Scientist: The target is UPF0248 protein TUZN_2185 from Thermoproteus, or possibly one domain of it: MVNPIRNILNKLKWTGQRGSIVYINRGSPGDVAEISTEDLEEIGRGGFTTKSGAYIPYHRVVEIRDGEGRTLLKRRR

The starting antibody Fv, numbered sequentially along each chain, is: VH: EVQLVQSGAEVKKPGSSVKVSCKASGYTFNKYQSSWVRQAPGQGLEWMGEIYNPDGQLYYAQKFQGRVTITADESTSTAYMELSSLRSEDTAVYYCARVVFINGKLIPYWGQGTLVTVSS VL: NFMLTQPHSVSESPGKTVTISCTRSSGNIRNSTVQWYQQRPGSAPTTVIYRDSNRPSGVPDRFSGSIDSSSNSASLTISGLKTEDEADYYCQSYDQSASAWVFGGGTKLTVL

The two are predicted to dock like this:
């Protein structure tokens, strides 16, 4: 079974769709951070990398939005 | 060099089915998106559906839902589109289009087209 | 569901500049990338612009793409027009809600 976050991120990347990713990031305001899908570098098996060099595991992702801000995926944590 | 080569032209009777193939050569990779697009004589481009790797997800245009089947054979780098219950209005050139990853870029490429003529 | 509207035809003289518009009917044009395809008579489409403004290798720099958020449109601009540019041009984007490609109706460019 493929991780649903990986599937959504790959679809956004490969179809040229724009969106954003909200993930747990302790120390940031509200303990979350948000990045554009245009900042994705590599979408791997267990997480993704950003163009700034960060690695974010999928279990830290709390929400993915499309370019209009509509929720594509939201985790209840 | 990336090439998408499609199967040859077909003449079909109304009510039958057609299956068009699209073979990629010049590359092999496990991440791609493949679409099927048709063009009736004198008309514009009409998207029919796509298969999305790596998870094999399928999306079909609402107009073709129930009549179109898109498949792929990764061992031969070939995608297929089957259209059933053919009508004369299905006479068109059928194209495969793939988004291909080359040198960090996602670029759509097109096959040469397959003419399908539906006549009684 | 949205539509992409293009002018039916445009014409211009060799050496001049033409702009072909592609207007999105609902939702923001910037939600998905815009591609432009050239189709000469009897031939398959070829990509001249991908991801709003990028040219594939082999496409002359006189082809350019742009986005205008205020008019909710994309544009293909061809400068230094040549007779070989005479073709049909299609814009294409992605409808996120329908998970589908959307094509504009196409524009016939005549170079007189």
């Amino acid at each position: 079974m493929v991780n649903p976050i990986r599937n959504i991120l790959n679809k956004l990347k490969w179809t040229g769709q724009r969106g954003s990713i909200v993930y747990i990031n302790r120390g940031s305001p509200g303990d979350v951070a948000e990045i554009s899908t245009e900042d994705l570098e590599e979408i791997g098996r267990g997480g993704f990398t950003t163009k700034s060099g960060a690695y974010i595991p999928y279990h830290r992702v709390v929400e993915i939005r499309d370019g209009e801000g509509r929720t594509l995926l939201k985790r209840r944590r | 060099e990336v090439q998408l080569v499609q199967s040859g032209a077909e003449v079909k009777k109304p009510g039958s089915s057609v299956k068009v193939s699209c073979k990629a050569s010049g590359y092999t990779f496990n991440k791609y998106q493949s679409s099927w697009v048709r063009q009736a004589p004198g008309q514009g481009l009409e998207w029919m559906g796509e298969i999305y790797n790596p998870d094999g997800q399928l999306y079909y245009a609402q107009k073709f839902q129930g009549r179109v089947t898109i498949t792929a054979d990764e061992s031969t780098s070939t995608a297929y589109m089957e259209l059933s219950s053919l009508r004369s209005e299905d006479t068109a050139v059928y194209y495969c289009a793939r988004v291909v990853f080359i040198n960090g870029k996602l670029i759509p490429y097109w096959g040469q087209g397959t003419l399908v003529t539906v006549s009684s | 569901n949205f539509m992409l509207t293009q002018p039916h035809s445009v014409s211009e003289s060799p050496g001049k500049t033409v702009t072909i518009s592609c207007t999105r009917s609902s939702g923001n044009i910037r939600n998905s990338t815009v591609q432009w395809y050239q189709q000469r008579p009897g031939s398959a489409p070829t990509t001249v612009i991908y991801r709003d403004s990028n040219r594939p290798s082999g496409v002359p720099d006189r082809f350019s793409g742009s986005i205008d958020s205020s008019s909710n449109s994309a544009s293909l601009t061809i400068s230094g027009l040549k007779t070989e540019d005479e073709a049909d041009y299609y814009c294409q984007s992605y409808d996120q809600s329908a998970s589908a490609w959307v094509f504009g109706g196409g524009t016939k460019l005549t170079v007189l």

Colleague: Every structure and effect here is predicted, and none comes from measurement.

Scientist: What does heavy-chain E50R do in the first trial?

Colleague: Predicted binding is weaker, so the start remains the incumbent. Glu50 in CDR-H2 only grazes the target's Thr15, and the variant has no reliable pose. A longer, oppositely charged side chain may fit poorly here, but so faint a contact doesn't explain the result.

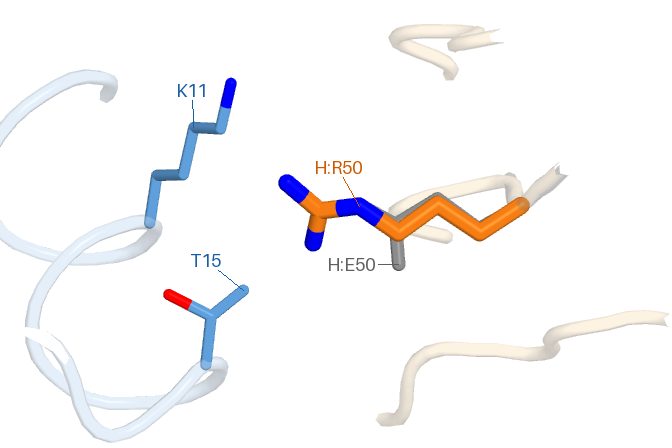
Heavy-chain E50R is overlaid on the earlier pose, with the old side chain gray, the new one orange, and target Lys11 and Thr15 blue. Each close-up shows one of several predicted models, with close polar atoms joined by dashes; some don't hold up in repeat predictions, and the text doesn't count them.

Scientist: What about light-chain Q96I?

Colleague: The calculation disfavors it. Gln96 in CDR-L3 hydrogen-bonds to the target's Gln17 and Arg18 backbone, and rests against Gln17 and Asp66. The variant cannot be placed with confidence, but a branched hydrocarbon plausibly suits this polar patch poorly.

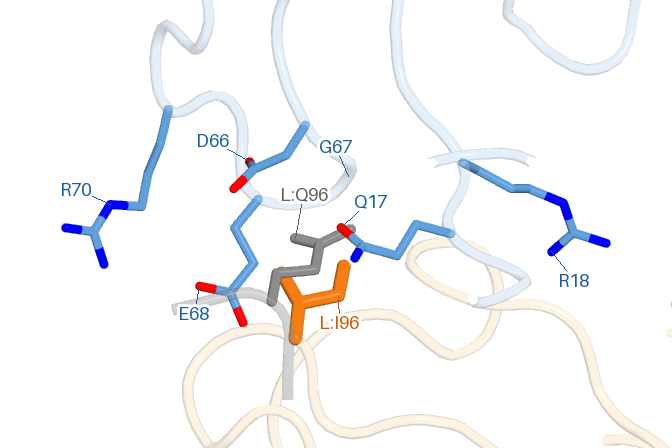
Light-chain Q96I is shown with target Gln17, Arg18, Asp66 and nearby residues.

Scientist: And light-chain D52P?

Colleague: The predicted effect is negative. Asp52 in CDR-L2 forms a salt bridge with the target's Arg18. Proline removes the charge and constrains the backbone. Either could matter, and there is no dependable pose to help separate them.

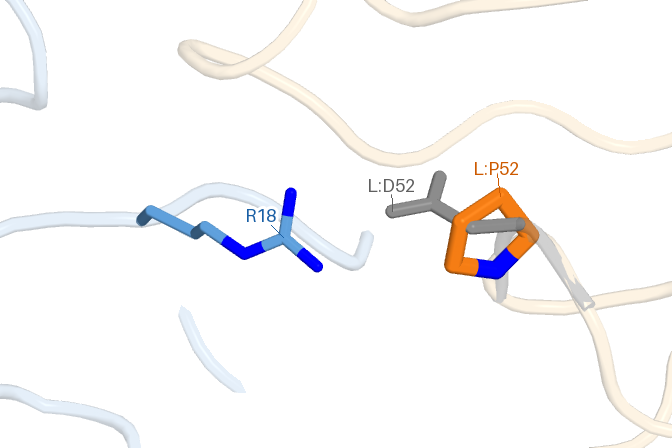
Light-chain D52P is overlaid on the earlier pose beside target Arg18.

Scientist: How does light-chain S97Y fare?

Colleague: Predicted binding is about the same, so serine stays. Ser97 in CDR-L3 hardly reaches the target's Arg70, whereas tyrosine hydrogen-bonds to Asp66 and Arg70 and lies against Glu68 and Arg70. These added contacts may only repay the cost of displacing water from charged groups.

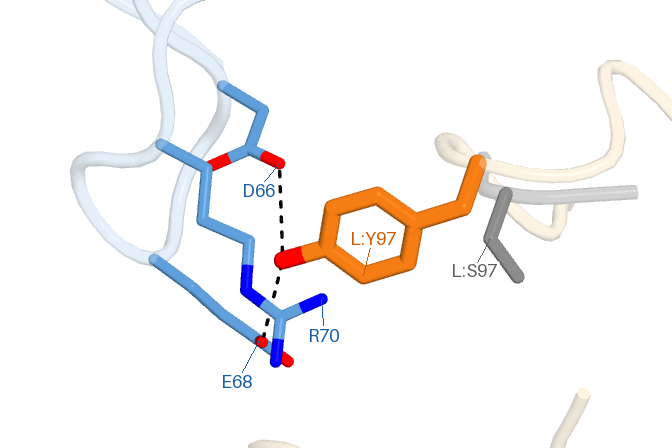
Light-chain S97Y appears with target Asp66, Glu68 and Arg70.

Scientist: What happens with light-chain G27S/Q96D?

Colleague: The pair weakens predicted binding and yields no trustworthy pose. Gly27 in CDR-L1 has no consistent target contact, though replacing glycine can alter a loop. Aspartate at 96 would put a negative charge near the target's Asp66 in place of a neutral amide. Repulsion is plausible, but neither edit is isolated.

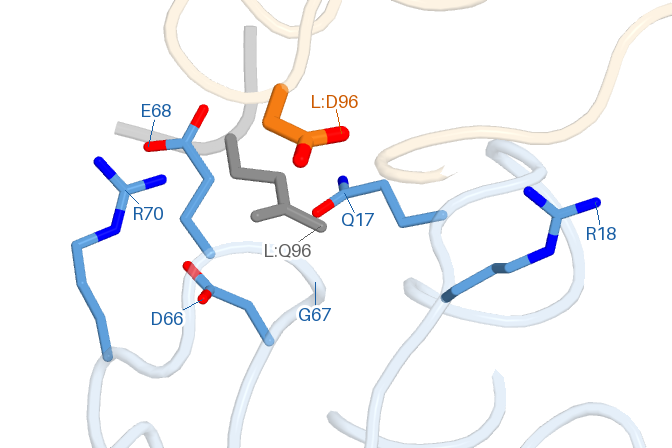
Light-chain Q96D is drawn with target residues including Gln17, Asp66 and Glu68.

Scientist: And heavy-chain Y32V?

Colleague: It is disfavored by the calculation. Tyr32 in CDR-H1 just brushes the target's Trp14, and the variant's placement is uncertain. The ring may support its own loop, but the contacts offer little explanation.

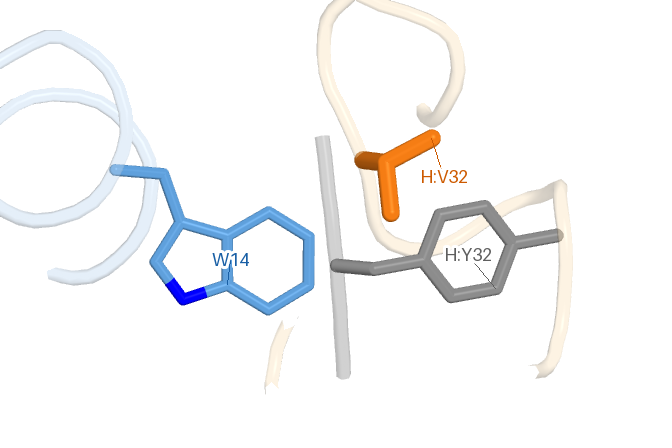
Heavy-chain Y32V is shown beside target Trp14.

Scientist: What comes of heavy-chain Q33L with light-chain N31S?

Colleague: Predicted binding is far stronger, and this becomes the incumbent. Heavy-chain Gln33 in CDR-H1 has no lasting contact, while leucine settles against Thr15 on the target's helix. In CDR-L1, Ser31 keeps asparagine's backbone hydrogen bond with target Arg18 and its contact with Gly67, but trades a hydrogen bond to Glu68 for one to the Gly67 backbone. Nonpolar packing and a closer polar fit may both help, though their shares are unknown.

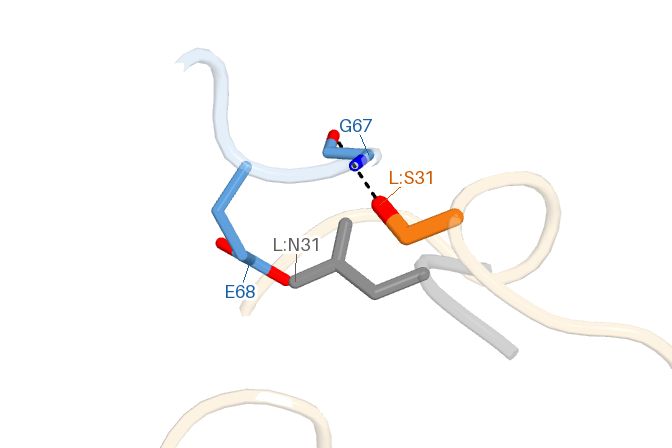
Light-chain N31S appears with target Gly67 and Glu68.

Scientist: On that background, what does light-chain Q96S do?

Colleague: Its predicted effect is positive, and it is carried forward. In the incumbent, Gln96 hydrogen-bonds to the target's Gln17 and the backbones of Arg18, Gly67 and Glu68. Serine instead touches and hydrogen-bonds to Asp66. Light-chain Ser99 also gains a hydrogen bond to target Lys11, while light-chain Arg30 loses its backbone bond to target Arg18. Given the isoleucine and aspartate variants, I infer that a small, neutral, polar side chain fits most comfortably.

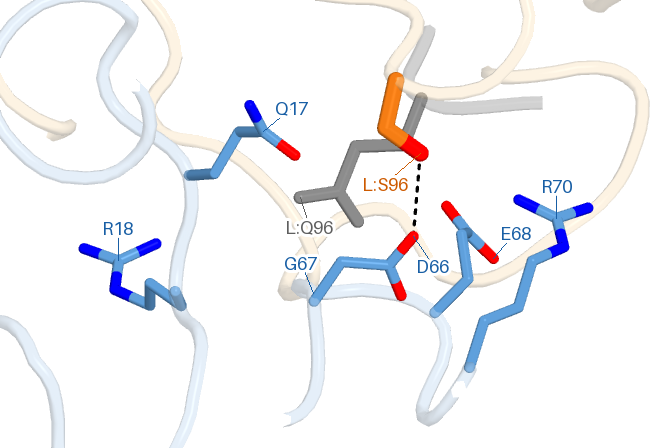
Light-chain Q96S is shown with target Gln17, Arg18, Asp66 and their neighbors.

Scientist: How about heavy-chain Y52I?

Colleague: The calculation favors it, so it joins the incumbent. Tyr52 in CDR-H2 lies against the target's Asn10 and Trp14, and isoleucine against Lys11 and Trp14. Heavy-chain Asp55 now meets target Asn7 and hydrogen-bonds to Asn10. Heavy-chain Lys31 exchanges a close approach to the target's like-charged Arg6 for a salt bridge with Glu42. The smaller hydrophobic side chain may let the surrounding loops seat better.

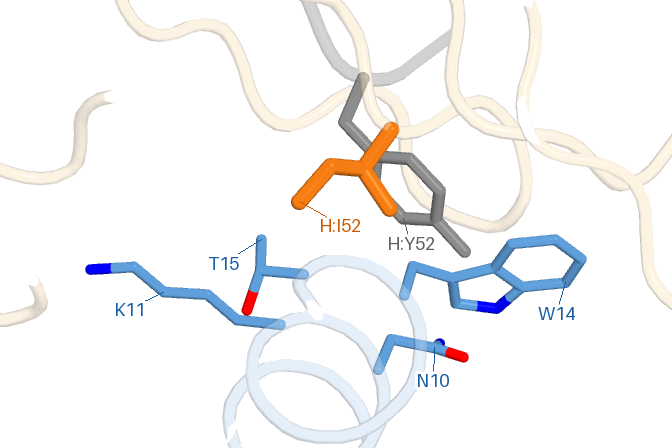
Heavy-chain Y52I is drawn with target Asn10, Lys11, Trp14 and Thr15.

Scientist: What does light-chain Y94Q do?

Colleague: It makes predicted binding weaker. Tyr94 in CDR-L3 covers the target's Thr15 and Gln17, while glutamine keeps only Thr15. Heavy-chain Ile52 and Asp55 also lose their packing against target Lys11 and Asn7, respectively. New salt bridges elsewhere apparently cannot replace the ring's broad surface.

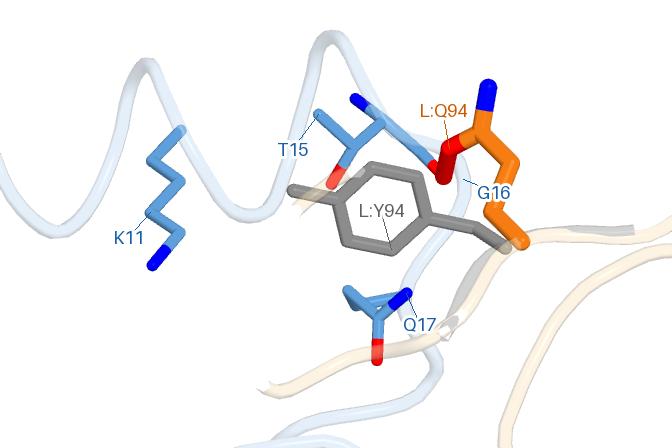
Light-chain Y94Q appears with target Lys11, Thr15, Gly16 and Gln17.

Scientist: And heavy-chain F101L?

Colleague: The predicted effect is neutral, and phenylalanine stays. Phe101 in CDR-H3 presses against the target's Lys13, Trp14 and Glu41, whereas leucine only skims the first two. Other contacts shift both ways, including a new salt bridge from light-chain Arg51 to target Glu38, which may partly offset the lost packing.

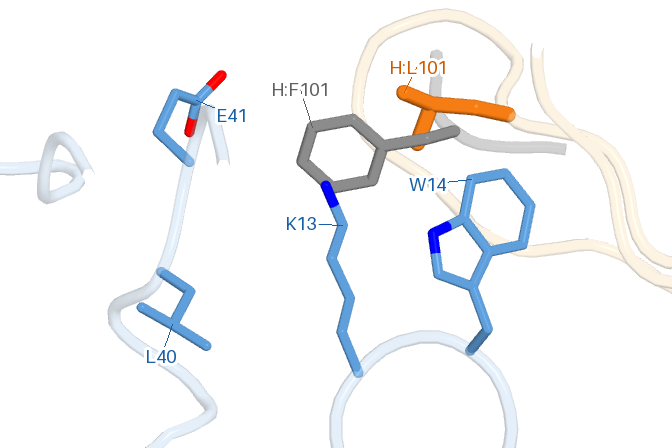
Heavy-chain F101L is shown with target Lys13, Trp14, Leu40 and Glu41.

Scientist: What is the outcome for light-chain S96T/S97Y?

Colleague: The calculation disfavors the pair. In this incumbent's model, both serines make only faint contacts. Thr96 rests against the target's Gln17 and Asp66 and makes a backbone hydrogen bond to Arg70, which Tyr97 merely grazes. Heavy-chain Asp55 shifts from target Asn7 and Asn10 toward Val2 and Arg6. Since S97Y alone is neutral on the starting design, threonine's branching is suspect, but the backgrounds differ.

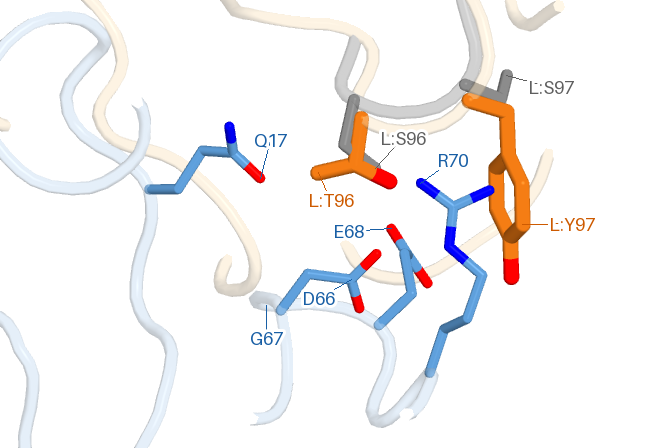
Light-chain S96T/S97Y is drawn with target residues including Gln17, Asp66 and Arg70.

Scientist: What about heavy-chain Q57Y with light-chain N28Y?

Colleague: Together they have a negative predicted effect. In CDR-H2, Tyr57 still touches the target's Asn7 but lacks glutamine's hydrogen bond to its backbone. Light-chain position 28 in CDR-L1 scarcely reaches target Glu68 either way. Heavy-chain Leu33 loses its packing against target Thr15, and heavy-chain Asp55 again shifts toward target Arg6. This suggests a poorer fit along the helix, without isolating either edit.

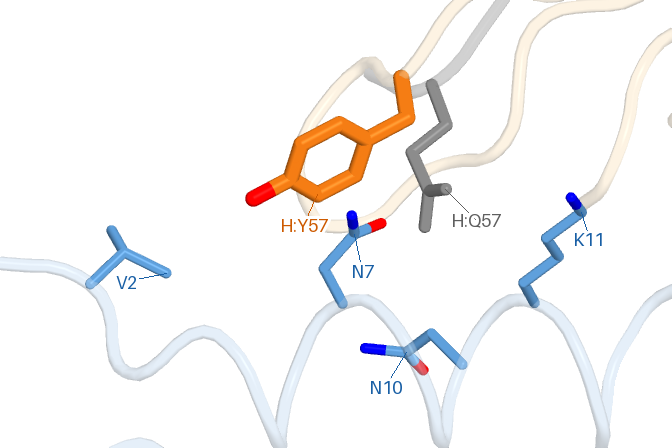
Heavy-chain Q57Y appears with target Val2, Asn7, Asn10 and Lys11.

Scientist: And heavy-chain Y59K with light-chain R30Q?

Colleague: Predicted binding is essentially unchanged, and neither is kept. Heavy-chain Tyr59 in CDR-H2 leans on the target's Lys11, while lysine finds no stable partner. Light-chain position 30 in CDR-L1 retains its backbone hydrogen bond to target Arg18, which may explain its tolerance of another side chain.

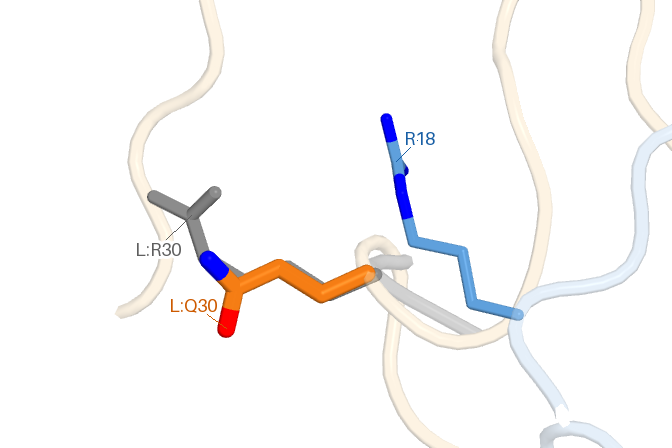
Light-chain R30Q is shown beside target Arg18.

Scientist: What does light-chain S97E do?

Colleague: The calculation is indifferent to it, so the incumbent stands. Glutamate turns serine's glancing contact with the target's Arg70 into a salt bridge. Such bridges often add little when exposed to water, which may be the case here.

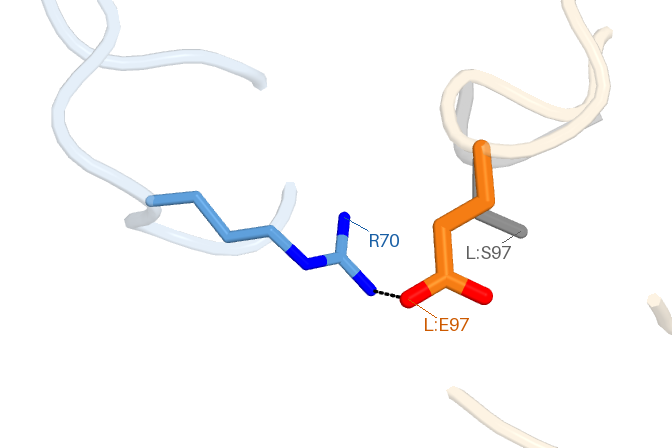
Light-chain S97E is drawn with target Arg70.

Scientist: How does heavy-chain L106P with light-chain S31D fare?

Colleague: Predicted binding weakens. Heavy-chain Leu106 in CDR-H3 sits against the target's Lys13 and Trp14, and proline loses both. Light-chain Asp31 keeps the backbone bond with target Arg18, but replaces serine's hydrogen bonds to Gly67 and, in this incumbent, Glu68 with a negative charge beside Glu68. Lost packing and repulsion could each contribute.

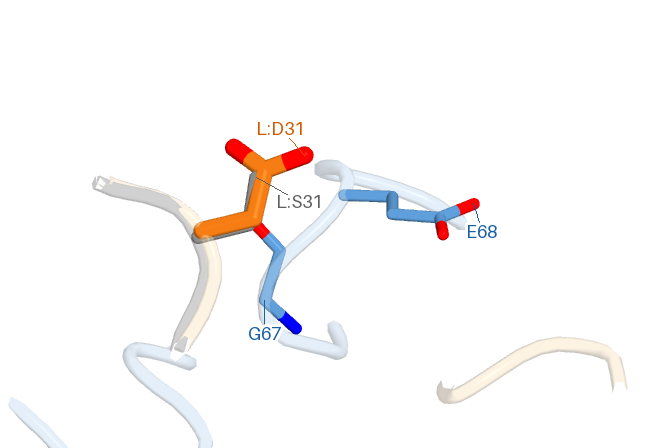
Light-chain S31D appears with target Gly67 and Glu68.

Scientist: Which design is best overall?

Colleague: The one carrying heavy-chain Q33L/Y52I and light-chain N31S/Q96S. Its predicted binding is far stronger than the start's, and its interface is modelled with confidence: VH: EVQLVQSGAEVKKPGSSVKVSCKASGYTFNKYLSSWVRQAPGQGLEWMGEIINPDGQLYYAQKFQGRVTITADESTSTAYMELSSLRSEDTAVYYCARVVFINGKLIPYWGQGTLVTVSS VL: NFMLTQPHSVSESPGKTVTISCTRSSGNIRSSTVQWYQQRPGSAPTTVIYRDSNRPSGVPDRFSGSIDSSSNSASLTISGLKTEDEADYYCQSYDSSASAWVFGGGTKLTVL

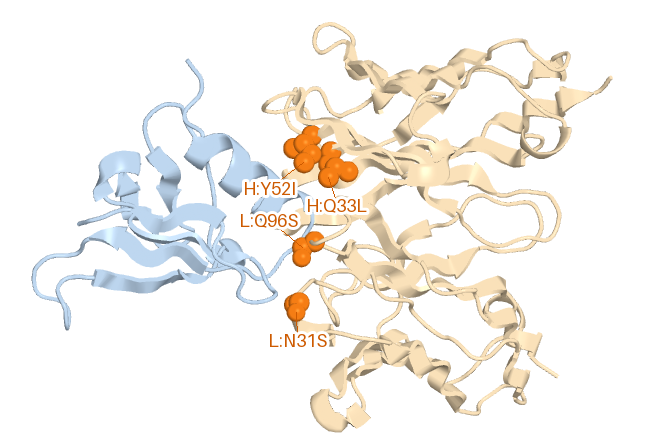
The whole complex shows the target in pale blue and the binder in pale orange, with side chains that differ from the start as orange spheres.

Scientist: So what does this target want from a binder?

Colleague: The predictions favor nonpolar cover over the target's helix around Trp14 and Thr15. Heavy-chain Leu33, Ile52, Val99, Phe101 and Leu106 supply it, along with the ring of light-chain Tyr94. Isoleucine is preferred to tyrosine at heavy-chain 52, while 101 tolerates leucine. Polar heavy-chain Asp55 and Gln57 add hydrogen bonds to target Asn10 and Asn7.

Along the target's loops, they favor backbone pairing from light-chain Ser31 and Thr33 to target Arg18 and Gly16, an acidic light-chain Asp52 facing Arg18, and small, neutral, polar residues at light-chain 31 and 96.

They argue against branching at light-chain 96, negative charge at light-chain 31 or 96, and proline at light-chain 52 or heavy-chain 106, though several of these lessons rest on paired edits. Heavy-chain Tyr32 and Glu50 seem worth keeping despite their faint contacts, whereas extra contacts from light-chain 97 bring no predicted gain.